# Shaping an antibody against NrdH-redoxin

A phenylalanine sits in a loop of archaeal NrdH-redoxin, close to a pair of aspartates and just past a short helix. That mix of greasy and acidic surface is the site for the antibody Fv followed here. Every structure and outcome below is a computer prediction, with nothing measured at the bench.

The target: MKVRIYTTPRCPKCKILKKFLARKGIQFEELNLEDSDVAAELIMRDVFDLTTPILEIGEKLYLEDDLFNNDELNVEKLERILK

The starting antibody: VH: DVQLQESGPSLVKPSQTLSLTCSVTGDSITSIGWSWIRKFPGNRLEYMGYVNRKGIAGYNPSLKSRISITRDTSKNQYYLDLNSVTTEDTATYYCANILGIYWGQGTLVTVSA VL: DIVLTQSPATLSVTPGNSVSLSCRASQSIVNHLHWYQQKSHESPRLLIKFASESMSGIPSRFSGSGSGTDFTLSINSVETEDFGMYFCQQLKKLPWTFGGGTKLEIK

Predicted structure:
Amino acid sequence: MKVRIYTTPRCPKCKILKKFLARKGIQFEELNLEDSDVAAELIMRDVFDLTTPILEIGEKLYLEDDLFNNDELNVEKLERILK
Amino acid sequence: DVQLQESGPSLVKPSQTLSLTCSVTGDSITSIGWSWIRKFPGNRLEYMGYVNRKGIAGYNPSLKSRISITRDTSKNQYYLDLNSVTTEDTATYYCANILGIYWGQGTLVTVSA
Amino acid sequence: DIVLTQSPATLSVTPGNSVSLSCRASQSIVNHLHWYQQKSHESPRLLIKFASESMSGIPSRFSGSGSGTDFTLSINSVETEDFGMYFCQQLKKLPWTFGGGTKLEIK
């Protein structure tokens, strides 16, 4: 199962998500949205709100507002997604 | 080579629906998203909305109650319908791909009695 | 909505001189900003994507810089064909708003 996280520099929510994935022993690739090829790829995949973090599992994308309730990580949802 | 061409009426009366077509050649309209943008007199640009690869549309909230963007994949065309127009909708209307790389030539639509 | 403020509204320049056009965002848009040129009776032409990447076929005298909230389009040694309108557009969050434009005109 391929796991990617799309991040920007100075992103507190990105740090929280990465720490959660690391605690679960989940390997992931980090992609920087300052890389224009990364950003353009997401737009071409119909992602038009590029607020970070964005989580990709397999071929599914979960946007920042899927992952967080305000500033708190939605742990229940993430545990269901990762099963 | 991707090309876009707007077509439709150049004059629409107030309270009517403005309807435009964008014809796309050189790429499939299912390969990427497509946008409508308009330029008012005085050089102000407004992003109106899009239709995505799956045919799902999204709209600028300022237009949400009046705008519809649809497509016909068999004709490789997508469409703009703007309801209940006023003279303030007088503008040049452009179709473009979602990344802003390819634009149509633009079509001036005047809303006048 | 993310507001893009372009300044100056009009920029008068003698051909051969260099200019800078400013676009400021009301909140961080990272580098998700496009610069367009629009001459009279033409469609917008994408010059610079993602703040700093020149499109193929754009003269090297055009360059973009900036990130976060402050962005600049630079034109080194302005040529007569460069006169027209310049717009910035953000692609960080819908609706993908445009700036009010800068008119580049001959001094």

Antibody residues carry H: or L: for the heavy or light chain and are numbered sequentially along each chain. Residues without a prefix belong to the target. Each design is built on, and compared with, the best so far, called the working design.

1. Q: What are H:Y50S and H:I98L likely to do to binding? A: Likely diminish it. In CDR-H2, the H:Y50 ring rests against the loop phenylalanine, F48, whereas serine finds no lasting partner. In CDR-H3, leucine keeps isoleucine's contacts with I43 and F48. H:R53 also loses its packing against R45 and D46. The missing ring is the natural suspect, though the two substitutions are not tested apart. Neither is kept.

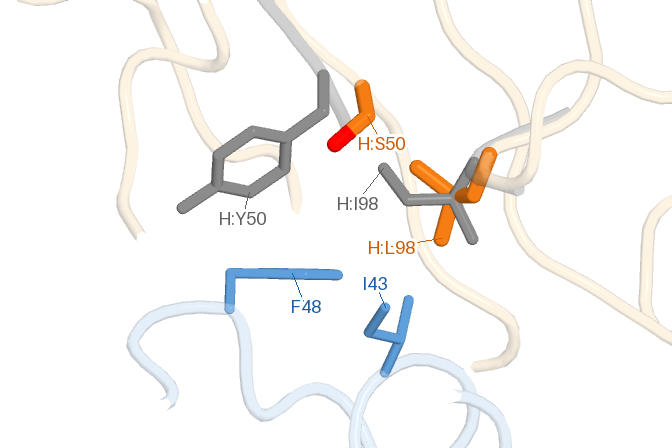
H:I98L and H:Y50S beside I43 and F48, with old side chains in gray, new ones in orange and target residues in blue. In every panel, a dashed line is a polar contact in that particular model; the text follows the consensus of the predictions, so the two can differ.

2. Q: Do H:Y50R, H:R53K and L:L94I improve predicted binding? A: No, they make it worse. H:R50 still meets F48 and adds a salt bridge to D46, and L:I94 in CDR-L3 stays against F48. But H:R53 in CDR-H2 has its own salt bridge to D46 and a hydrogen bond to the M44 backbone, and lysine there holds no stable contact. Keeping the charge evidently need not keep the interactions. The starting antibody remains the working design.

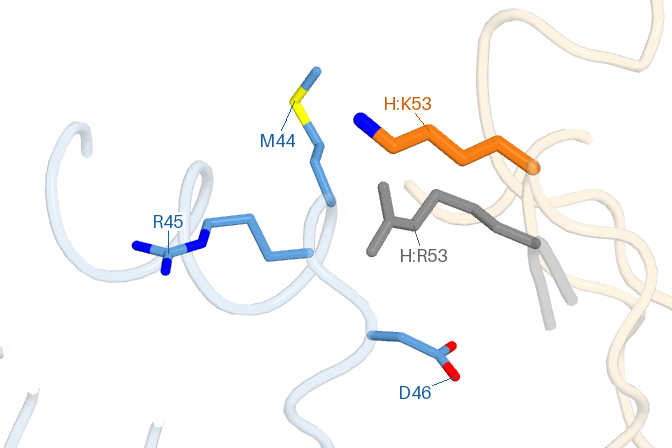
H:R53K with target residues M44, R45 and D46.

3. Q: Up, down or flat: modelled binding after H:N52D and L:N31S? A: Up, and both carry forward. In CDR-H2, aspartate lies against D46 and F48 as asparagine does, but brings a negative charge close to another. In CDR-L1, serine gives up a hydrogen bond to the E34 backbone and only grazes that residue. Elsewhere, L:W96 gains I43 and L:H32 loses A39. These contacts do not readily explain the gain.

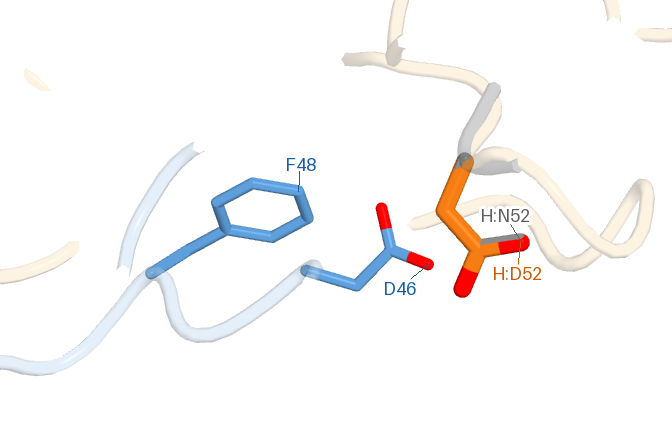
H:N52D next to D46 and F48.

4. Q: Relative to the working design, would H:I32Y be expected to raise or lower binding? A: Lower it sharply, so isoleucine stays. Either side chain at this CDR-H1 position touches M44 on the helix, and the only contact lost is between L:W96 and I43. The larger ring may fit poorly, but the contacts alone do not account for so large a drop.

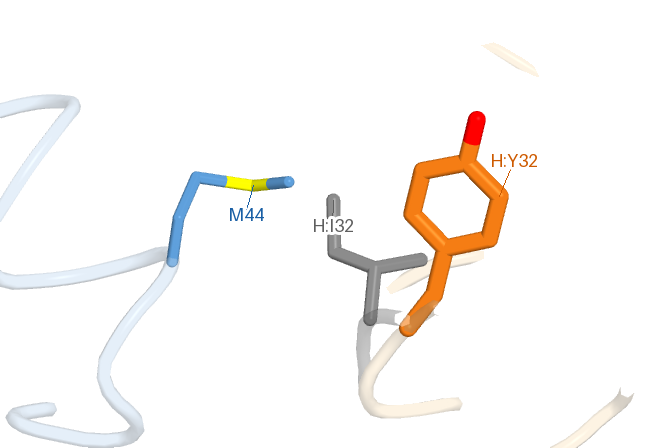
H:I32Y beside target M44.

5. Q: Does the H:D52Y design represent an improvement in binding? A: No, a large predicted regression, and it is dropped. Aspartate nestles against D46 and F48, while with tyrosine the antibody cannot be placed reliably on the target. A plausible reading is that this spot has too little room for an aromatic ring.

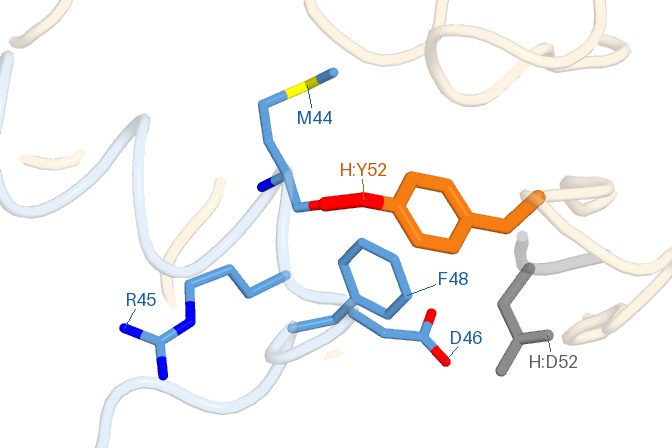
H:D52Y with M44, R45, D46 and F48.

6. Q: Rank H:Y50H, L:V30A and L:F50L together against the working design: which binds more strongly? A: The working design, by a wide predicted margin. Each substitution shrinks a contacting side chain: H:Y50 on F48, L:V30 in CDR-L1 on T8 and E34, and L:F50 in CDR-L2 along the helix. No trustworthy bound arrangement emerges. Lost packing may be responsible, but no one substitution can be blamed.

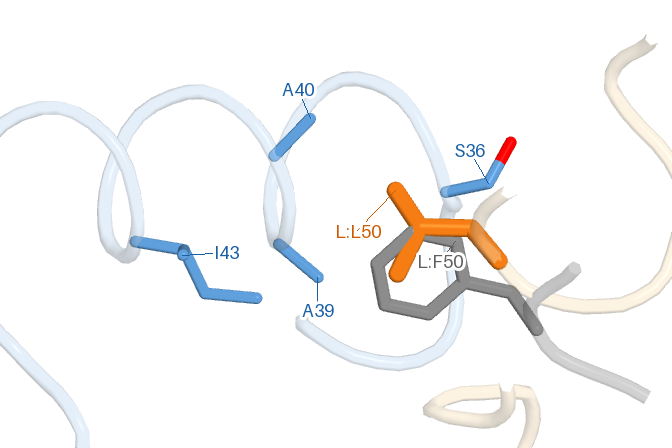
L:F50L beside helix residues S36, A39, A40 and I43.

7. Q: What is L:K92L likely to do to binding? A: Likely enhance it, and it joins the working design. At this CDR-L3 position, both lysine and leucine form a backbone-to-backbone hydrogen bond with target L50 and lean against it. Leucine probably offers that greasy residue a better partner, with no charged tip to keep hydrated. The gain comes even though L:W96 loses touch with I43.

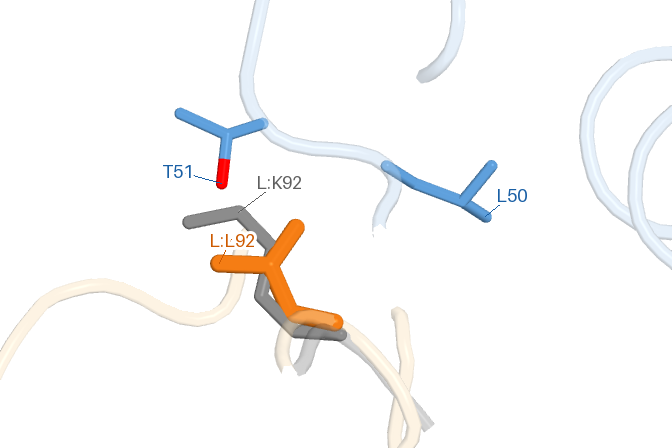
L:K92L with target L50 and T51.

8. Q: Does L:H32F improve computed binding? A: Yes, and it is kept. Histidine in this CDR-L1 position packs against target L50 alone, while phenylalanine also reaches L33 and A39. A nonpolar ring seems the better match for this hydrophobic patch. Further off, H:I32 meets M44, H:L99 meets A40 and H:R53 bonds to the R45 backbone, while L:W96 loses its hydrogen bond to the F48 backbone.

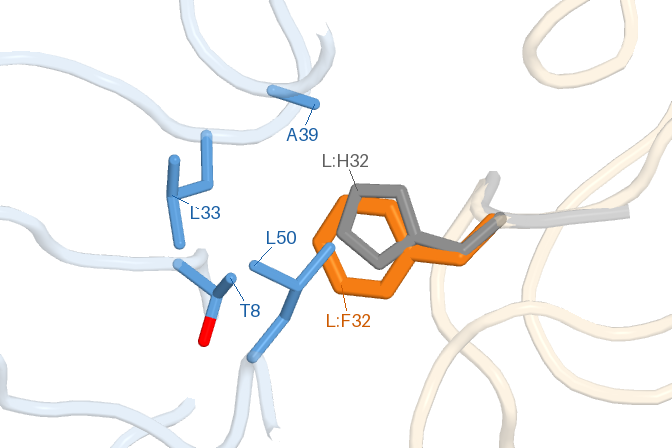
L:H32F among target residues T8, L33, A39 and L50.

9. Q: Up, down or flat: predicted binding after H:D52Y and L:L94W? A: Far down, and both are discarded. The original residues each touch F48, and with two bulky rings in their place the complex has no dependable structure. Crowding is a reasonable guess. Since H:D52Y does similar damage alone in design 5, this says little about the tryptophan.

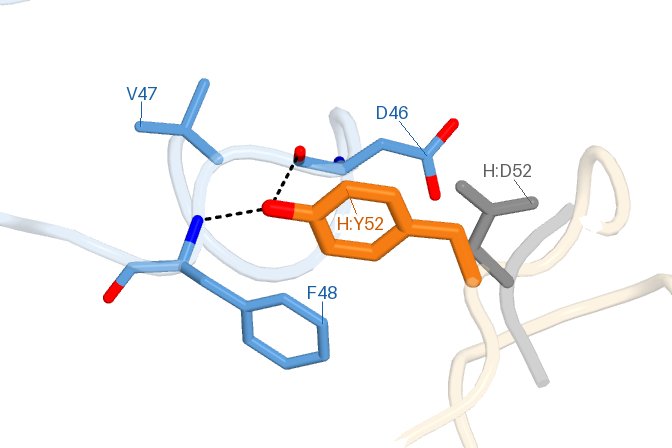
H:D52Y beside D46, V47 and F48.

10. Q: Would L:S31Y with L:F32I be expected to raise or lower binding? A: Lower it greatly, so neither is kept. Where serine only brushes L33 and E34, tyrosine hydrogen-bonds to the backbone from L33 through S36. Isoleucine, however, keeps only target L50, giving up phenylalanine's L33 and A39. H:L99 also loses A40, and L:V30 loses E34. Lost packing or the bulk of tyrosine could be at fault, and the new hydrogen bonds do not rescue the design.

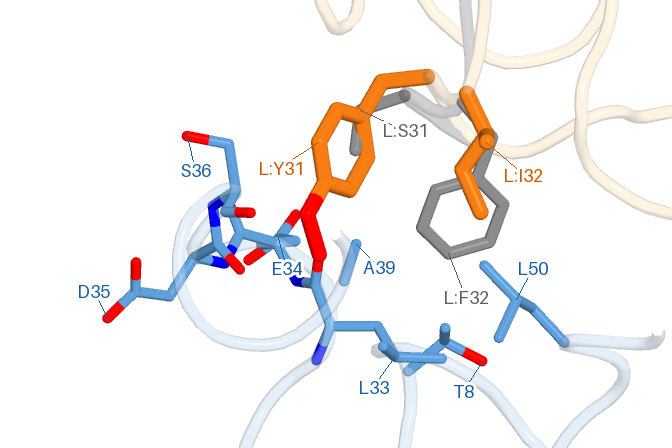
L:S31Y and L:F32I with target T8, L33 through S36, A39 and L50.

11. Q: Does the design with L:S31N, L:L94Q and L:W96Y represent an improvement? A: Yes, a predicted improvement, and all three carry forward. The restored asparagine regains its hydrogen bond to the E34 backbone. In CDR-L3, L:Q94 still lies against F48 and adds a backbone-to-backbone hydrogen bond with it, while L:Y96 only skims the residue that tryptophan presses against. The new bonds may outweigh the losses, which include H:I98 on I43 and H:L99 on A40, but the credit cannot be divided.

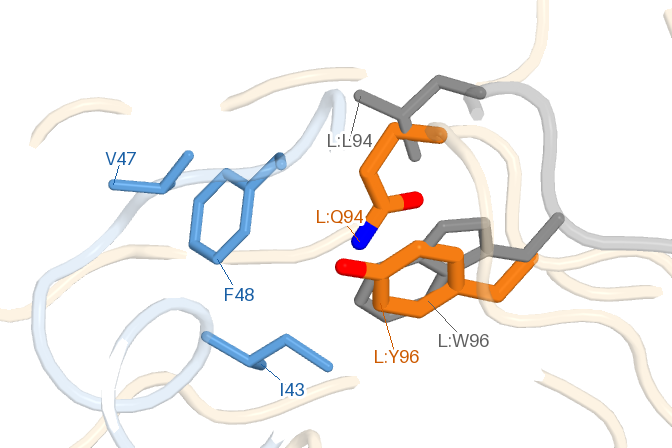
L:W96Y and L:L94Q near I43, V47 and F48.

12. Q: Rank H:D52A against the working design: which is predicted to bind more strongly? A: Neither; they look equivalent, and aspartate stays. Alanine still touches D46 and F48 and removes the pairing of like charges. H:K54 gains a backbone hydrogen bond to D46, but H:R53 loses its salt bridge and packing. These effects may cancel, and the negative charge appears dispensable.

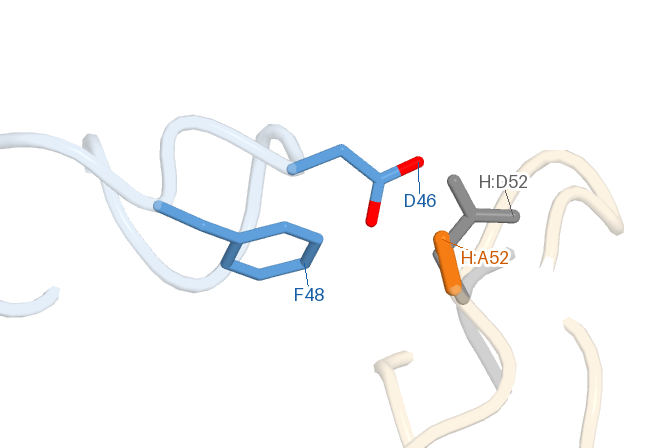
H:D52A beside D46 and F48.

13. Q: What is L:F50L alone likely to do to binding? A: Likely diminish it, so phenylalanine remains. The ring covers S36, A39 and A40, whereas leucine reaches only S36, and L:L91 loses I43 as well. Such small target side chains leave a fairly flat helix face, which a broad ring probably covers better than a branched chain.

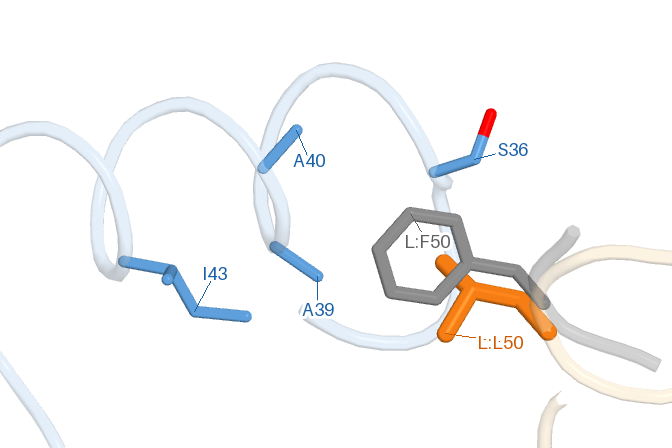
L:F50L facing S36, A39, A40 and I43.

14. Q: Do H:I32N and H:G33Y improve modelled binding? A: No, they make it much worse and are set aside. In CDR-H1, asparagine nearly loses isoleucine's contact with M44. Glycine hardly reaches D46, while tyrosine hydrogen-bonds to M44 and D46 and touches F48. Meanwhile, H:D52 and H:R53 lose some of their hold on R45 and D46. The ring may displace CDR-H2, the polar asparagine may suit M44 poorly, or both.

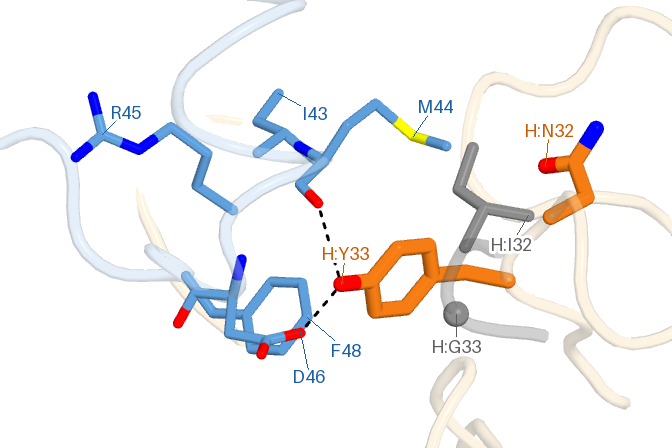
H:G33Y and H:I32N with I43, M44, R45, D46 and F48.

15. Q: Up, down or flat: expected binding after L:N31T? A: Flat, and asparagine stays. Threonine remains against E34 but loses the hydrogen bond to its backbone. Elsewhere, L:F50 gains I43, H:R53 bonds to the R45 backbone, and L:E53 comes near the like-charged D37. The E34 hydrogen bond seems optional, which agrees with design 3.

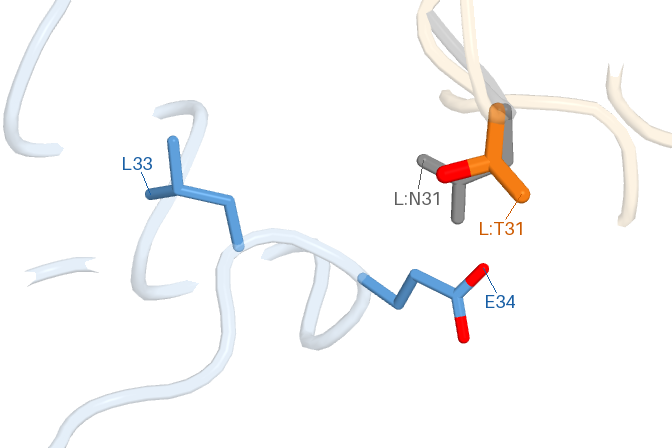
L:N31T beside target L33 and E34.

16. Q: Relative to the working design, would L:L92A be expected to raise or lower binding? A: Lower it, most likely, so leucine is retained. Alanine preserves the backbone hydrogen bond with target L50 but no longer packs against it. New contacts from H:L99 to A40 and L:Y96 to F48 do not make up the difference. Together with design 7, this suggests that a sizeable nonpolar side chain matters here.

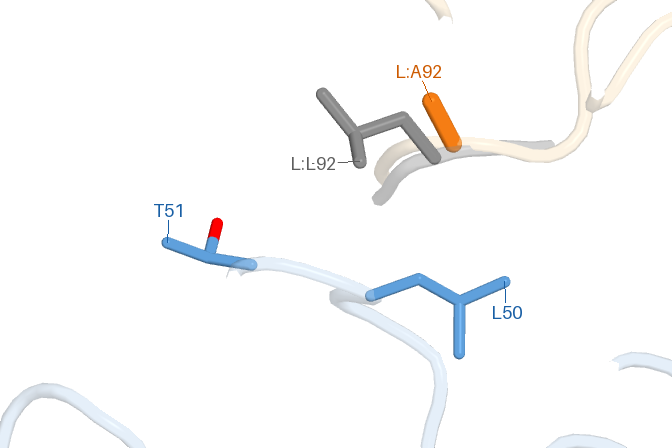
L:L92A with target L50 and T51.

17. Q: Does the design with H:S31T, H:R53S and L:E53K represent an improvement? A: No; predicted binding is neither better nor worse, and none is kept. In CDR-H1, threonine grazes M44 just as serine does. H:S53 loses arginine's salt bridge and its contacts with M44 and R45, yet still hydrogen-bonds to D46. In CDR-L2, lysine gives up glutamate's hydrogen bond to S36. The salt bridge looks replaceable, although the substitutions could be offsetting one another.

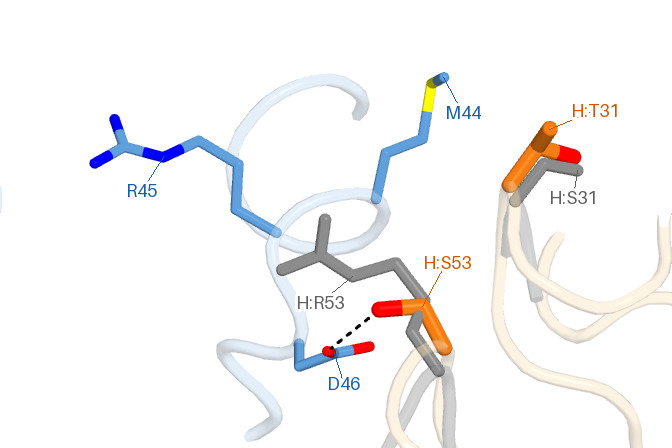
H:R53S and H:S31T near M44, R45 and D46.

The best overall is design 11, which is predicted to bind far better than the starting antibody. It carries H:N52D, L:H32F, L:K92L, L:L94Q and L:W96Y, with L:N31 back to its original identity, and its interface is modelled with confidence.

Its sequence: VH: DVQLQESGPSLVKPSQTLSLTCSVTGDSITSIGWSWIRKFPGNRLEYMGYVDRKGIAGYNPSLKSRISITRDTSKNQYYLDLNSVTTEDTATYYCANILGIYWGQGTLVTVSA VL: DIVLTQSPATLSVTPGNSVSLSCRASQSIVNFLHWYQQKSHESPRLLIKFASESMSGIPSRFSGSGSGTDFTLSINSVETEDFGMYFCQQLLKQPYTFGGGTKLEIK

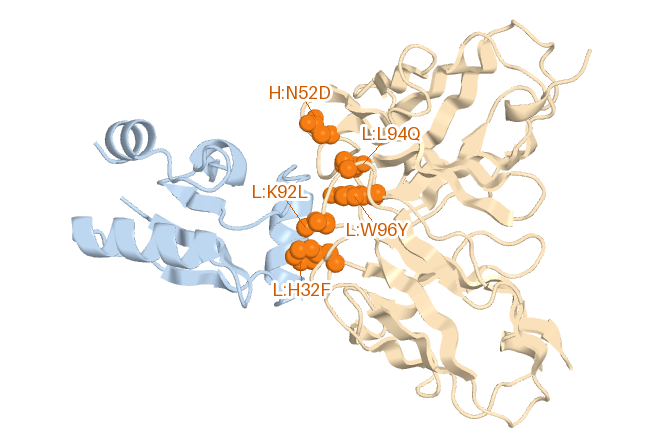
The whole final complex, with the target in pale blue, the antibody in pale orange and side chains that differ from the start as orange spheres.

So what does this target want? The predictions chiefly favor well-fitted nonpolar contact from the light chain. The clearest cases, each tested alone, are the L:F32 ring against target L33, A39 and L50, the leucine L:L92 against target L50, and the L:F50 ring across the helix. Around F48, the favored arrangement has H:Y50, H:I98 and L:Q94, the last adding a backbone hydrogen bond. Every design replacing H:Y50 fares worse, though always alongside other substitutions.

Near M44 and D46, the predictions favor isoleucine at H:32, a compact residue such as aspartate or alanine at H:52, and probably a residue at H:53 that keeps a hydrogen bond to D46. They argue against tyrosine at H:32 or H:52, and against trimming the side chains that cover the helix and target L50. Extra hydrogen bonds are no guarantee either: both designs that gain them through a new tyrosine while losing neighboring packing are predicted to bind far more weakly.